# Design review: a nanobody against a DUF4102 domain-containing protein

The target was a DUF4102 domain-containing protein from Pseudomonadota, possibly one domain of a longer chain. Its modelled binding site comprised a helix face, a neighbouring strand and the flanking loops.

Target sequence: MPLKDVEIKAAKPGAKPLRMFDGGGMYLEVMPDEAKYWRLKYRYAGKEKRLAFGVYPEVSLKAARELRDKARELLRQGVDPGEHRKTVKTA

Starting nanobody: EVQLVESGGGLVQPGRSLTLSCAASGVTFFLLRMGWYRQAPGKQRELVAAIIASDTQYADSVKGRFTISRDNAKNSIYLQMNSLRPEDTALYYCAASFIGKPDEAYWGQGTQVTVSS

Folding the sequences together gives this model.
């Protein structure tokens, strides 16, 4: 189920974007022109949201996973990872 | 609302080393793409090094001599500059953008590095 670099490099998109999931809401979107975008699908305050992590291979699989894991940690703390303002409340 | 404060610039002789520091404020520090840019008199600003998560990127002119690093506990990045040359003389800027908003860059005031005999 988790992606490997060999699978990403071998991906052959069709006329429509291909989504390759790595888990935790993260996927690589492979466009018809072969551009490859990291995205995180998540929920916050009852709304479904997406966050872009950048372009493969400028953002490696390892780096994308680190960004996903940090974003999920922020979600557990009640912070929207797509929001860059301080919203964390210490208890 | 990101604020960037650079330090560590100065005058040094060729072949010597300097370490630049940039402190950032914000609870989402790890989600920042951060980097160092430089601008010499009469030239365009150019990327020196960038870091996103644990991935690093360098300009060809500094590979093997400069190292970017980050310390998430201190909300800081560093640029270790070894084997400095007169051509490295420039105003060095720290820059940051959120991963999801690459067009919203924040810039520091810059710190001068002068490499001269």
């Amino acid at each position: 189920m988790p992606l490997k670099d060999v699978e990403i490099k071998a991906a052959k998109p069709g006329a429509k974007p291909l989504r390759m999931f790595d888990g935790g809401g993260m996927y690589l979107e492979v466009m018809p022109d072969e551009a490859k975008y990291w995205r995180l699908k998540y929920r916050y305050a009852g709304k479904e949201k997406r966050l872009a992590f950048g372009v493969y291979p400028e953002v490696s699989l390892k780096a994308a996973r680190e960004l996903r894991d940090k974003a999920r940690e922020l979600l557990r703390q009640g912070v929207d990872p797509g929001e860059h303002r301080k919203t964390v409340k210490t208890a | 609302e990101v604020q960037l404060v650079e330090s560590g610039g100065g005058l040094v002789q060729p072949g010597r080393s300097l370490t630049l520091s940039c402190a950032a404020s914000g609870v989402t520090f790890f989600l920042l793409r951060m980097g160092w840019y430089r601008q010499a008199p009469g030239k365009q600003r150019e990327l020196v090094a960038a870091i996103i998560a644990s991935d690093t990127q360098y300009a060809d002119s500094v590979k093997g001599r400069f190292t970017i690093s980050r310390d998430n506990a201190k909300n800081s990045i560093y640029l270790q500059m070894n084997s400095l040359r007169p051509e490295d003389t420039a105003l060095y800027y720290c820059a940051a953008s959120f991963i999801g908003k690459p067009d919203e860059a924040y810039w520091g005031q810059g710190t001068q590095v002068t490499v001269s005999s």

All structures and binding outcomes here were computed, and none was measured. Numbering is sequential along each chain and follows no antibody scheme.

At the start, the binder's CDR1 placed Phe30 against the target helix and Leu31 against target Pro81. In CDR2, Ala53 lay on the helix, while Ser54 and Asp55 hydrogen-bonded to target Glu66 and Ser60, respectively. In CDR3, Phe98 met target His84, and Ile99 met target Phe53 and Leu67.

## The CDR2 aspartate and CDR3

The changes D55T and I99F rendered the binder less sticky toward the target in the prediction. Binder Asp55 had hydrogen-bonded to both the backbone and side chain of target Ser60, which a shorter, neutral threonine might not manage. The variant could not be placed reliably, so neither change could be singled out.

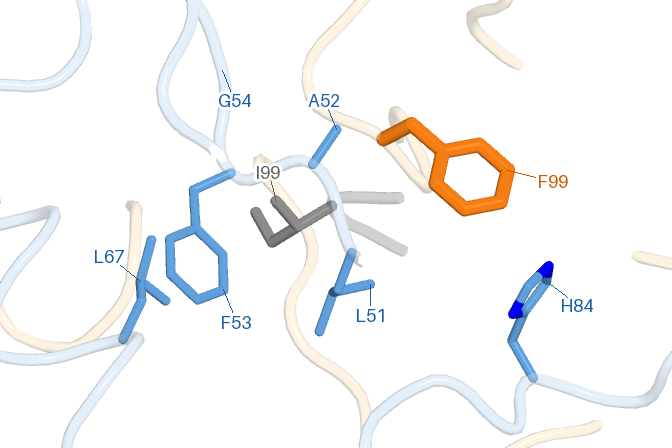
The I99F change, with the old side chain gray, the new one orange and target residues blue, including Phe53 and Leu67. Throughout, dashed lines are the polar contacts of just the one model drawn; the description keeps to bonds found in a majority of the models.

Relative to the starting design, D55W with G100V greatly weakened the predicted association. No dependable pose emerged. Tryptophan removed the carboxylate that bonded to target Ser60, and valine may have restricted CDR3 where glycine had grazed target Ala52.

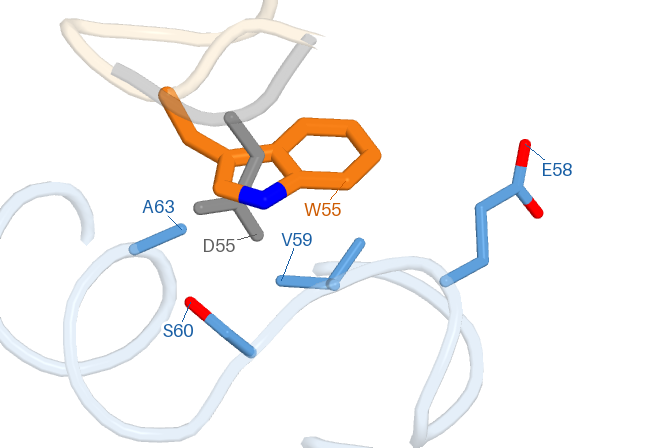
The D55W change beside target Glu58, Val59, Ser60 and Ala63.

For F98L, the predicted call was enhanced binding, and the change was carried forward. Leucine kept the contact with target His84, while binder Ile52 gained one with target Glu58. The smaller side chain may have let the loops settle more comfortably.

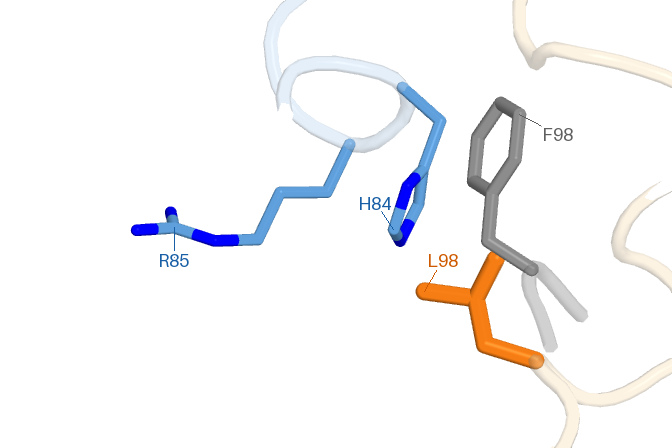
The F98L change beside target His84 and Arg85.

## CDR1 and the target loops

In the V27T and L31M variant, the binder's modelled hold was weaker. Threonine turned a glancing contact with target His84 into a hydrogen bond. Methionine kept the contacts Leu31 now made with target Leu51 and Phe53, but lost His84. CDR2 also lost contacts along target Glu58 to Ser60, which may have outweighed the new bond.

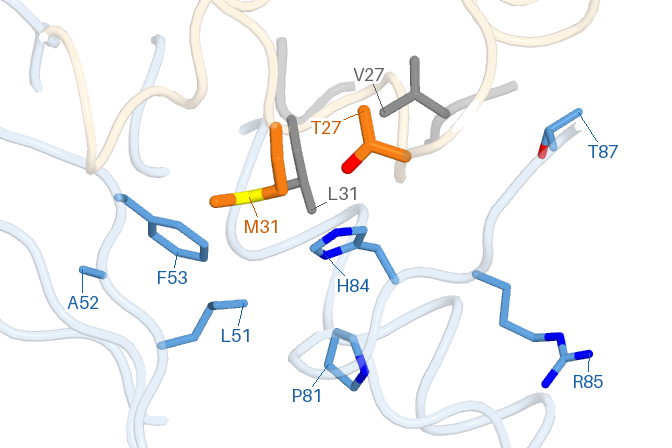
The L31M and V27T changes, with target Leu51, Phe53, Pro81 and His84.

With R33D, the binder was predicted to bind far more loosely. Binder Arg33 had formed a salt bridge with target Glu58, and the variant had no reliable pose. Aspartate probably replaced that attraction with repulsion between two acids.

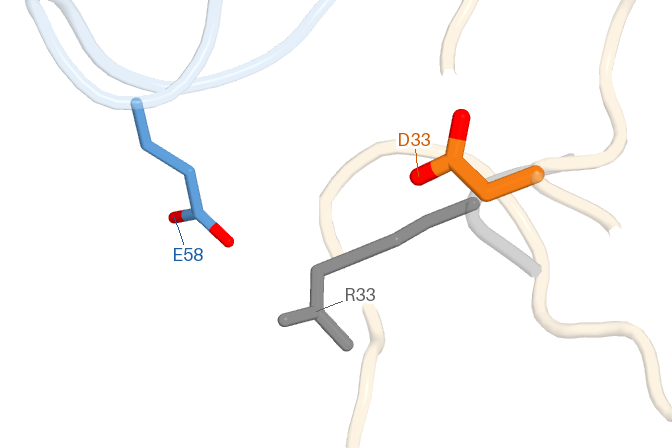
The R33D change beside target Glu58.

## CDR3 between strand and helix

L98Q with I99W was a probable wash in the model and was not kept. Glutamine only brushed target His84, where leucine had packed. Tryptophan left target Leu67 and spread over Tyr37 and Ala52 to Val55. Meanwhile, binder Leu31 gained helix contacts as Phe30 lost some, so gains and losses may have cancelled.

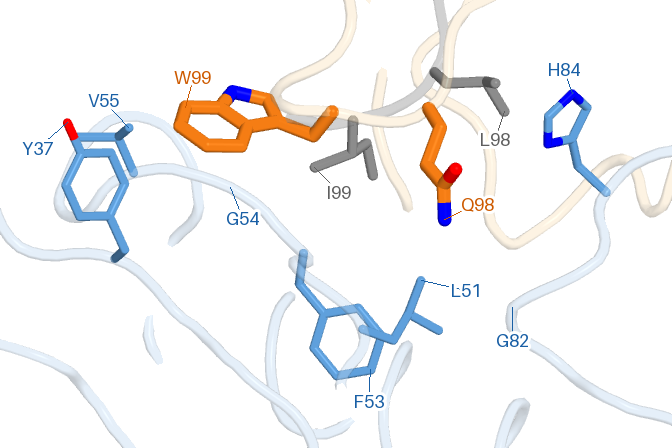
The I99W and L98Q changes, with target Tyr37, Phe53, Val55 and His84.

V27L with I99L made the binder stickier in the prediction, giving a new best design so far. Binder Leu27 skimmed target His84 as valine had, and Leu99 retained target Phe53 and Leu67. These unchanged contacts did not explain the gain or show which change supplied it.

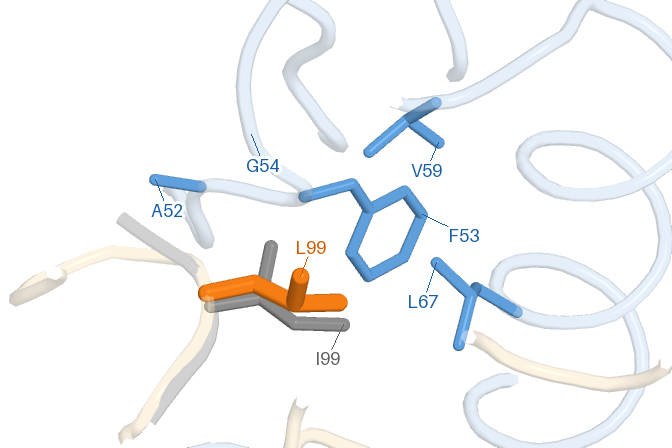
The I99L change beside target Phe53, Val59 and Leu67.

Against that design, L99F with E104D weakened the computed association. Binder position 104 made no lasting target contact with either side chain. Phenylalanine met target Leu51 and Ala52 in place of Phe53 and Leu67, and the pose shifted, rearranging the CDR1 contacts. Losing the bridge from strand to helix was a plausible cause.

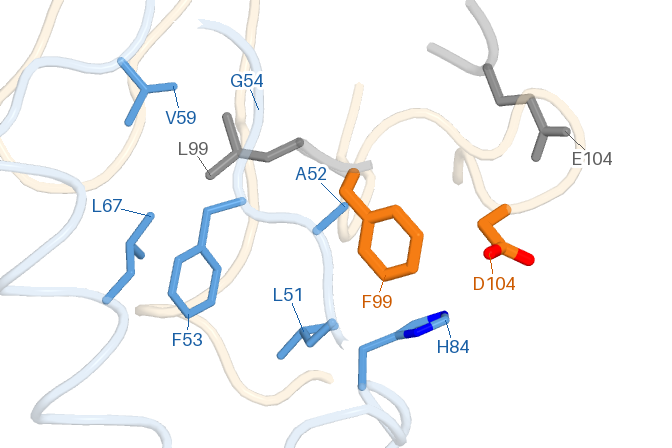
The L99F and E104D changes, with target Leu51, Ala52, Phe53 and Leu67.

For A53Y with L99F, the prediction was sharply reduced binding, with no trustworthy pose. Binder Ala53 had nestled against target Ala63, Glu66 and Leu67, where tyrosine probably lacked room, although the phenylalanine may also have contributed.

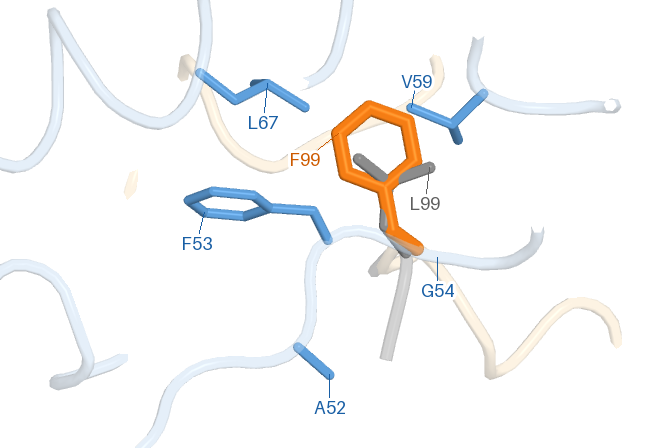
The L99F change beside target Ala52, Phe53 and Leu67.

## CDR1 on the helix face

In the F30A and L98F variant, the predicted hold was stronger, and both changes were kept. Binder Phe30 had covered target Leu67, Lys70, Ala71 and Leu74, whereas alanine touched only Lys70. The pose shifted, and binder Leu31 left the strand for that helix patch. Binder Leu27 gained target Val79, Thr28 gained target Pro81, and the restored Phe98 met target His84, whereas Leu98 had by then lacked a steady partner. Removing the ring at position 30 may have made room for Leu31, though neither change was tested alone in this setting.

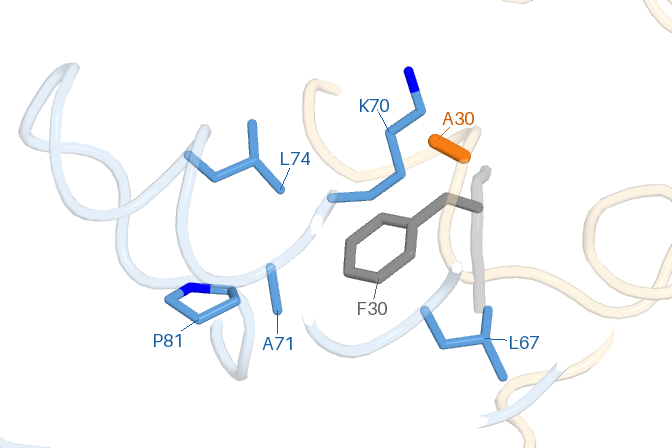
The F30A change beside target Leu67, Lys70, Ala71 and Leu74.

Once L31T was introduced, the binder was expected to bind much more loosely. Leucine had contacted target Leu67, Lys70, Ala71, Leu74 and Pro81. The variant found no convincing pose, probably because threonine was too short and polar for this largely hydrophobic patch.

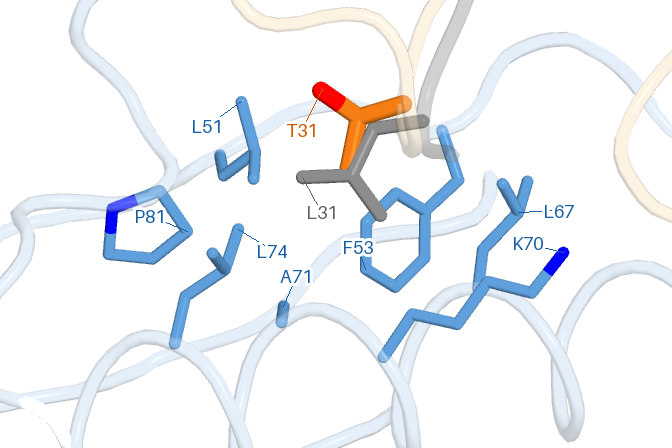
The L31T change, with target Leu67, Lys70, Ala71, Leu74 and Pro81.

## CDR2 and the rim of the site

D55S with L99I was a probable impairment in the model. Serine hydrogen-bonded to target Ser60 and the backbone of Glu58 and Ser60, but lacked aspartate's packing against Ala63. Isoleucine kept target Phe53 and Leu67. The pose shifted, and although binder Phe98 gained contacts, CDR1 lost target Ala71, Val79 and Pro81, perhaps the greater cost.

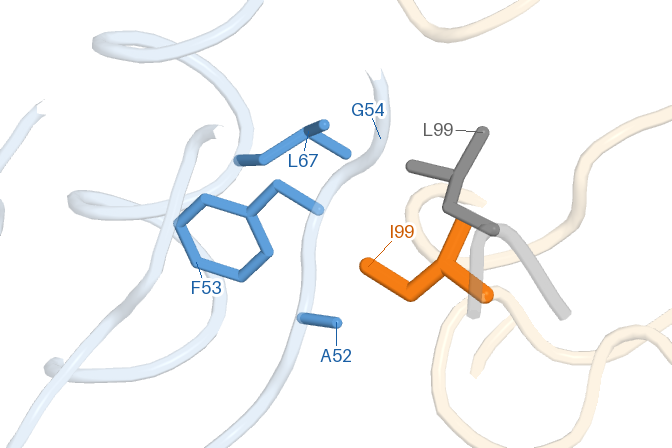
The L99I change beside target Ala52, Phe53, Gly54 and Leu67.

A53W with D55M left the binder far less sticky in the prediction, and no reliable pose was found. Tryptophan probably crowded the target helix where alanine had fitted, while methionine could not reproduce aspartate's hydrogen bond to target Ser60.

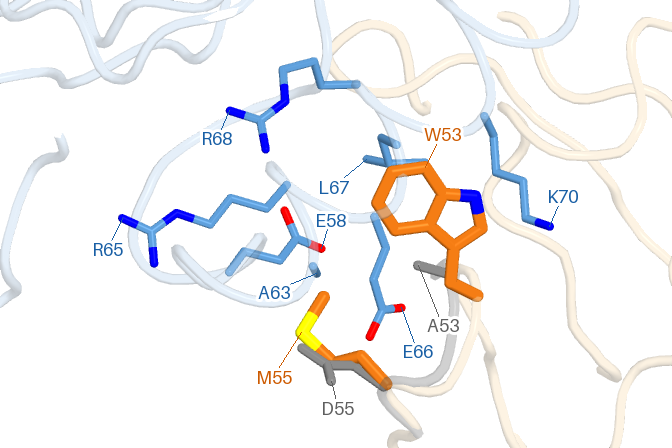
The A53W and D55M variant laid onto the earlier design's pose, with target Ala63, Glu66 and Leu67.

Relative to the best design so far, T28W with S54K weakened the modelled association. Where threonine had touched target Pro81, tryptophan reached across the loop from Val79 to Arg85 and hydrogen-bonded to its backbone. Lysine, however, lost serine's hydrogen bonds to target Glu66 and scarcely touched it despite the opposite charge. Binder Leu31 also lost target Leu74. These losses may have outweighed the broader loop contact.

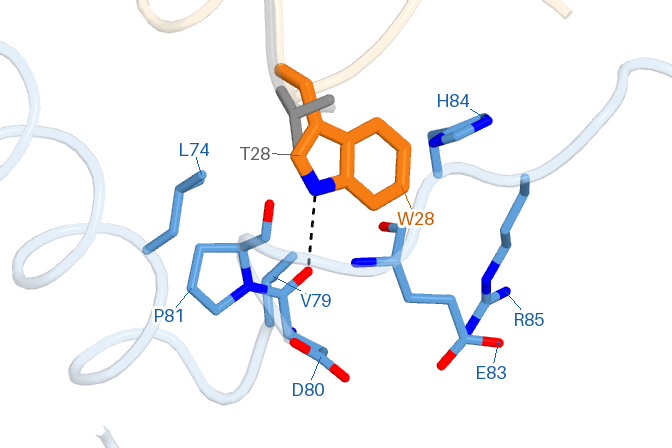
The T28W change, with target Val79, Asp80, Pro81 and His84.

## The hydrophobic contacts across the site

For L27H with L99F, the computed call was greatly reduced binding. Histidine only grazed target Val79, against which leucine had packed. Phenylalanine kept target Phe53 but exchanged Leu67 for Gly54 and Val55. A regained bond from binder Asp55 to the backbone of target Ser60 apparently could not offset the lost hydrophobic contacts.

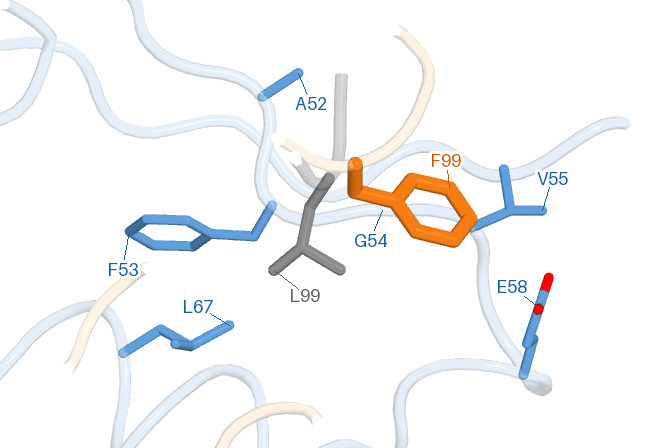
The L99F change beside target Phe53, Gly54, Val55 and Leu67.

In the L31F and G100M variant, the predicted hold was far weaker. Phenylalanine kept the helix contacts and reached target Phe53 and Arg85, but left Pro81. Methionine lay against target Tyr37, Ala52 and Gly54, where glycine had made little contact. The added bulk may have displaced the binder, since the pose shifted and its Leu27, Thr28 and Phe98 lost their target loop contacts.

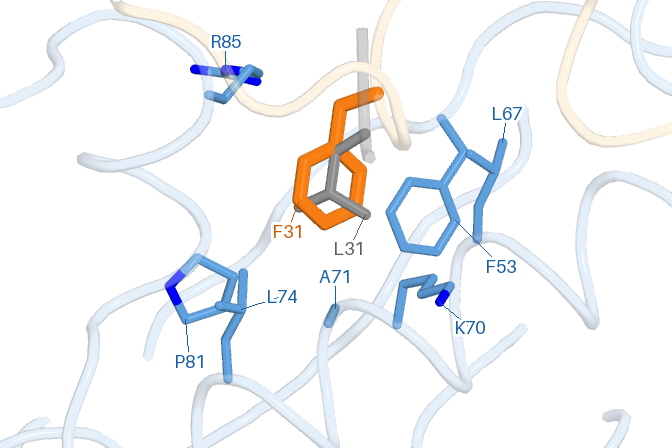
The L31F change, with target Phe53, Leu67, Leu74 and Arg85.

With I52L and L99Y, the binder was predicted to bind much more loosely. Binder Leu52 kept target Val59 and added Leu67, while Tyr99 gave up target Leu67 to lie along Phe53, Gly54 and Val55. The pose shifted. Again, an aromatic residue at position 99 did not span strand and helix, though its share of the loss was unresolved.

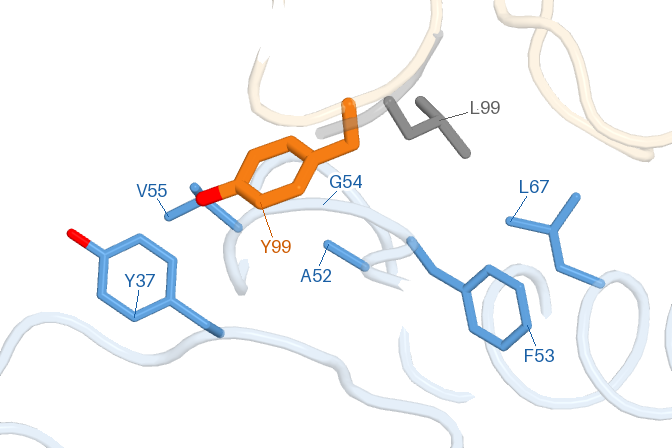
The L99Y change, with target Phe53, Gly54, Val55 and Leu67.

## The interface as a whole

The best design overall came from the F30A and L98F variant. It differed from the start by V27L, F30A and I99L, with position 98 back at phenylalanine. Its predicted binding ranked far above that of the start, and its interface was modelled with moderate confidence.

Final nanobody: EVQLVESGGGLVQPGRSLTLSCAASGLTFALLRMGWYRQAPGKQRELVAAIIASDTQYADSVKGRFTISRDNAKNSIYLQMNSLRPEDTALYYCAASFLGKPDEAYWGQGTQVTVSS

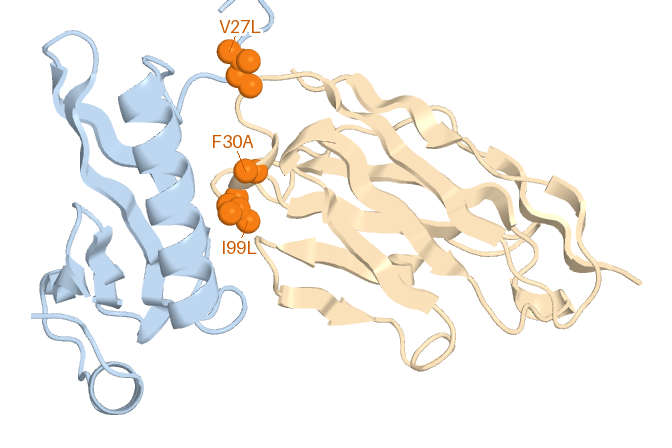
The final complex, with the target pale blue, the binder pale orange and side chains that differ from the start as orange spheres.

The predictions favored two central leucines in the binder: Leu31 between the target helix and Pro81, and Leu99 spanning target Phe53 and Leu67. Around them, binder Leu27, Thr28 and Phe98 met target Val79, Pro81 and His84, respectively. Position 98 remained open, since leucine beat phenylalanine alongside Phe30, and phenylalanine returned only together with the small Ala30. On the polar side, the predictions favored a positive Arg33 facing target Glu58, and hydrogen bonds from binder Ser54 to target Glu66 and from binder Asp55 to target Ser60, beside a compact Ala53.

The clearest things to avoid in the binder, each tested alone, were an acid at position 33 and a short polar residue at 31. Paired changes also argued against bulk at 53 and against replacing Ser54, Asp55 or Gly100. No variant with an aromatic residue at 99 improved, although the one with tryptophan broke even. Overall, the predictions favored modest side chains that let all three CDRs sit on the target together over larger ones that gained contacts locally while others were lost.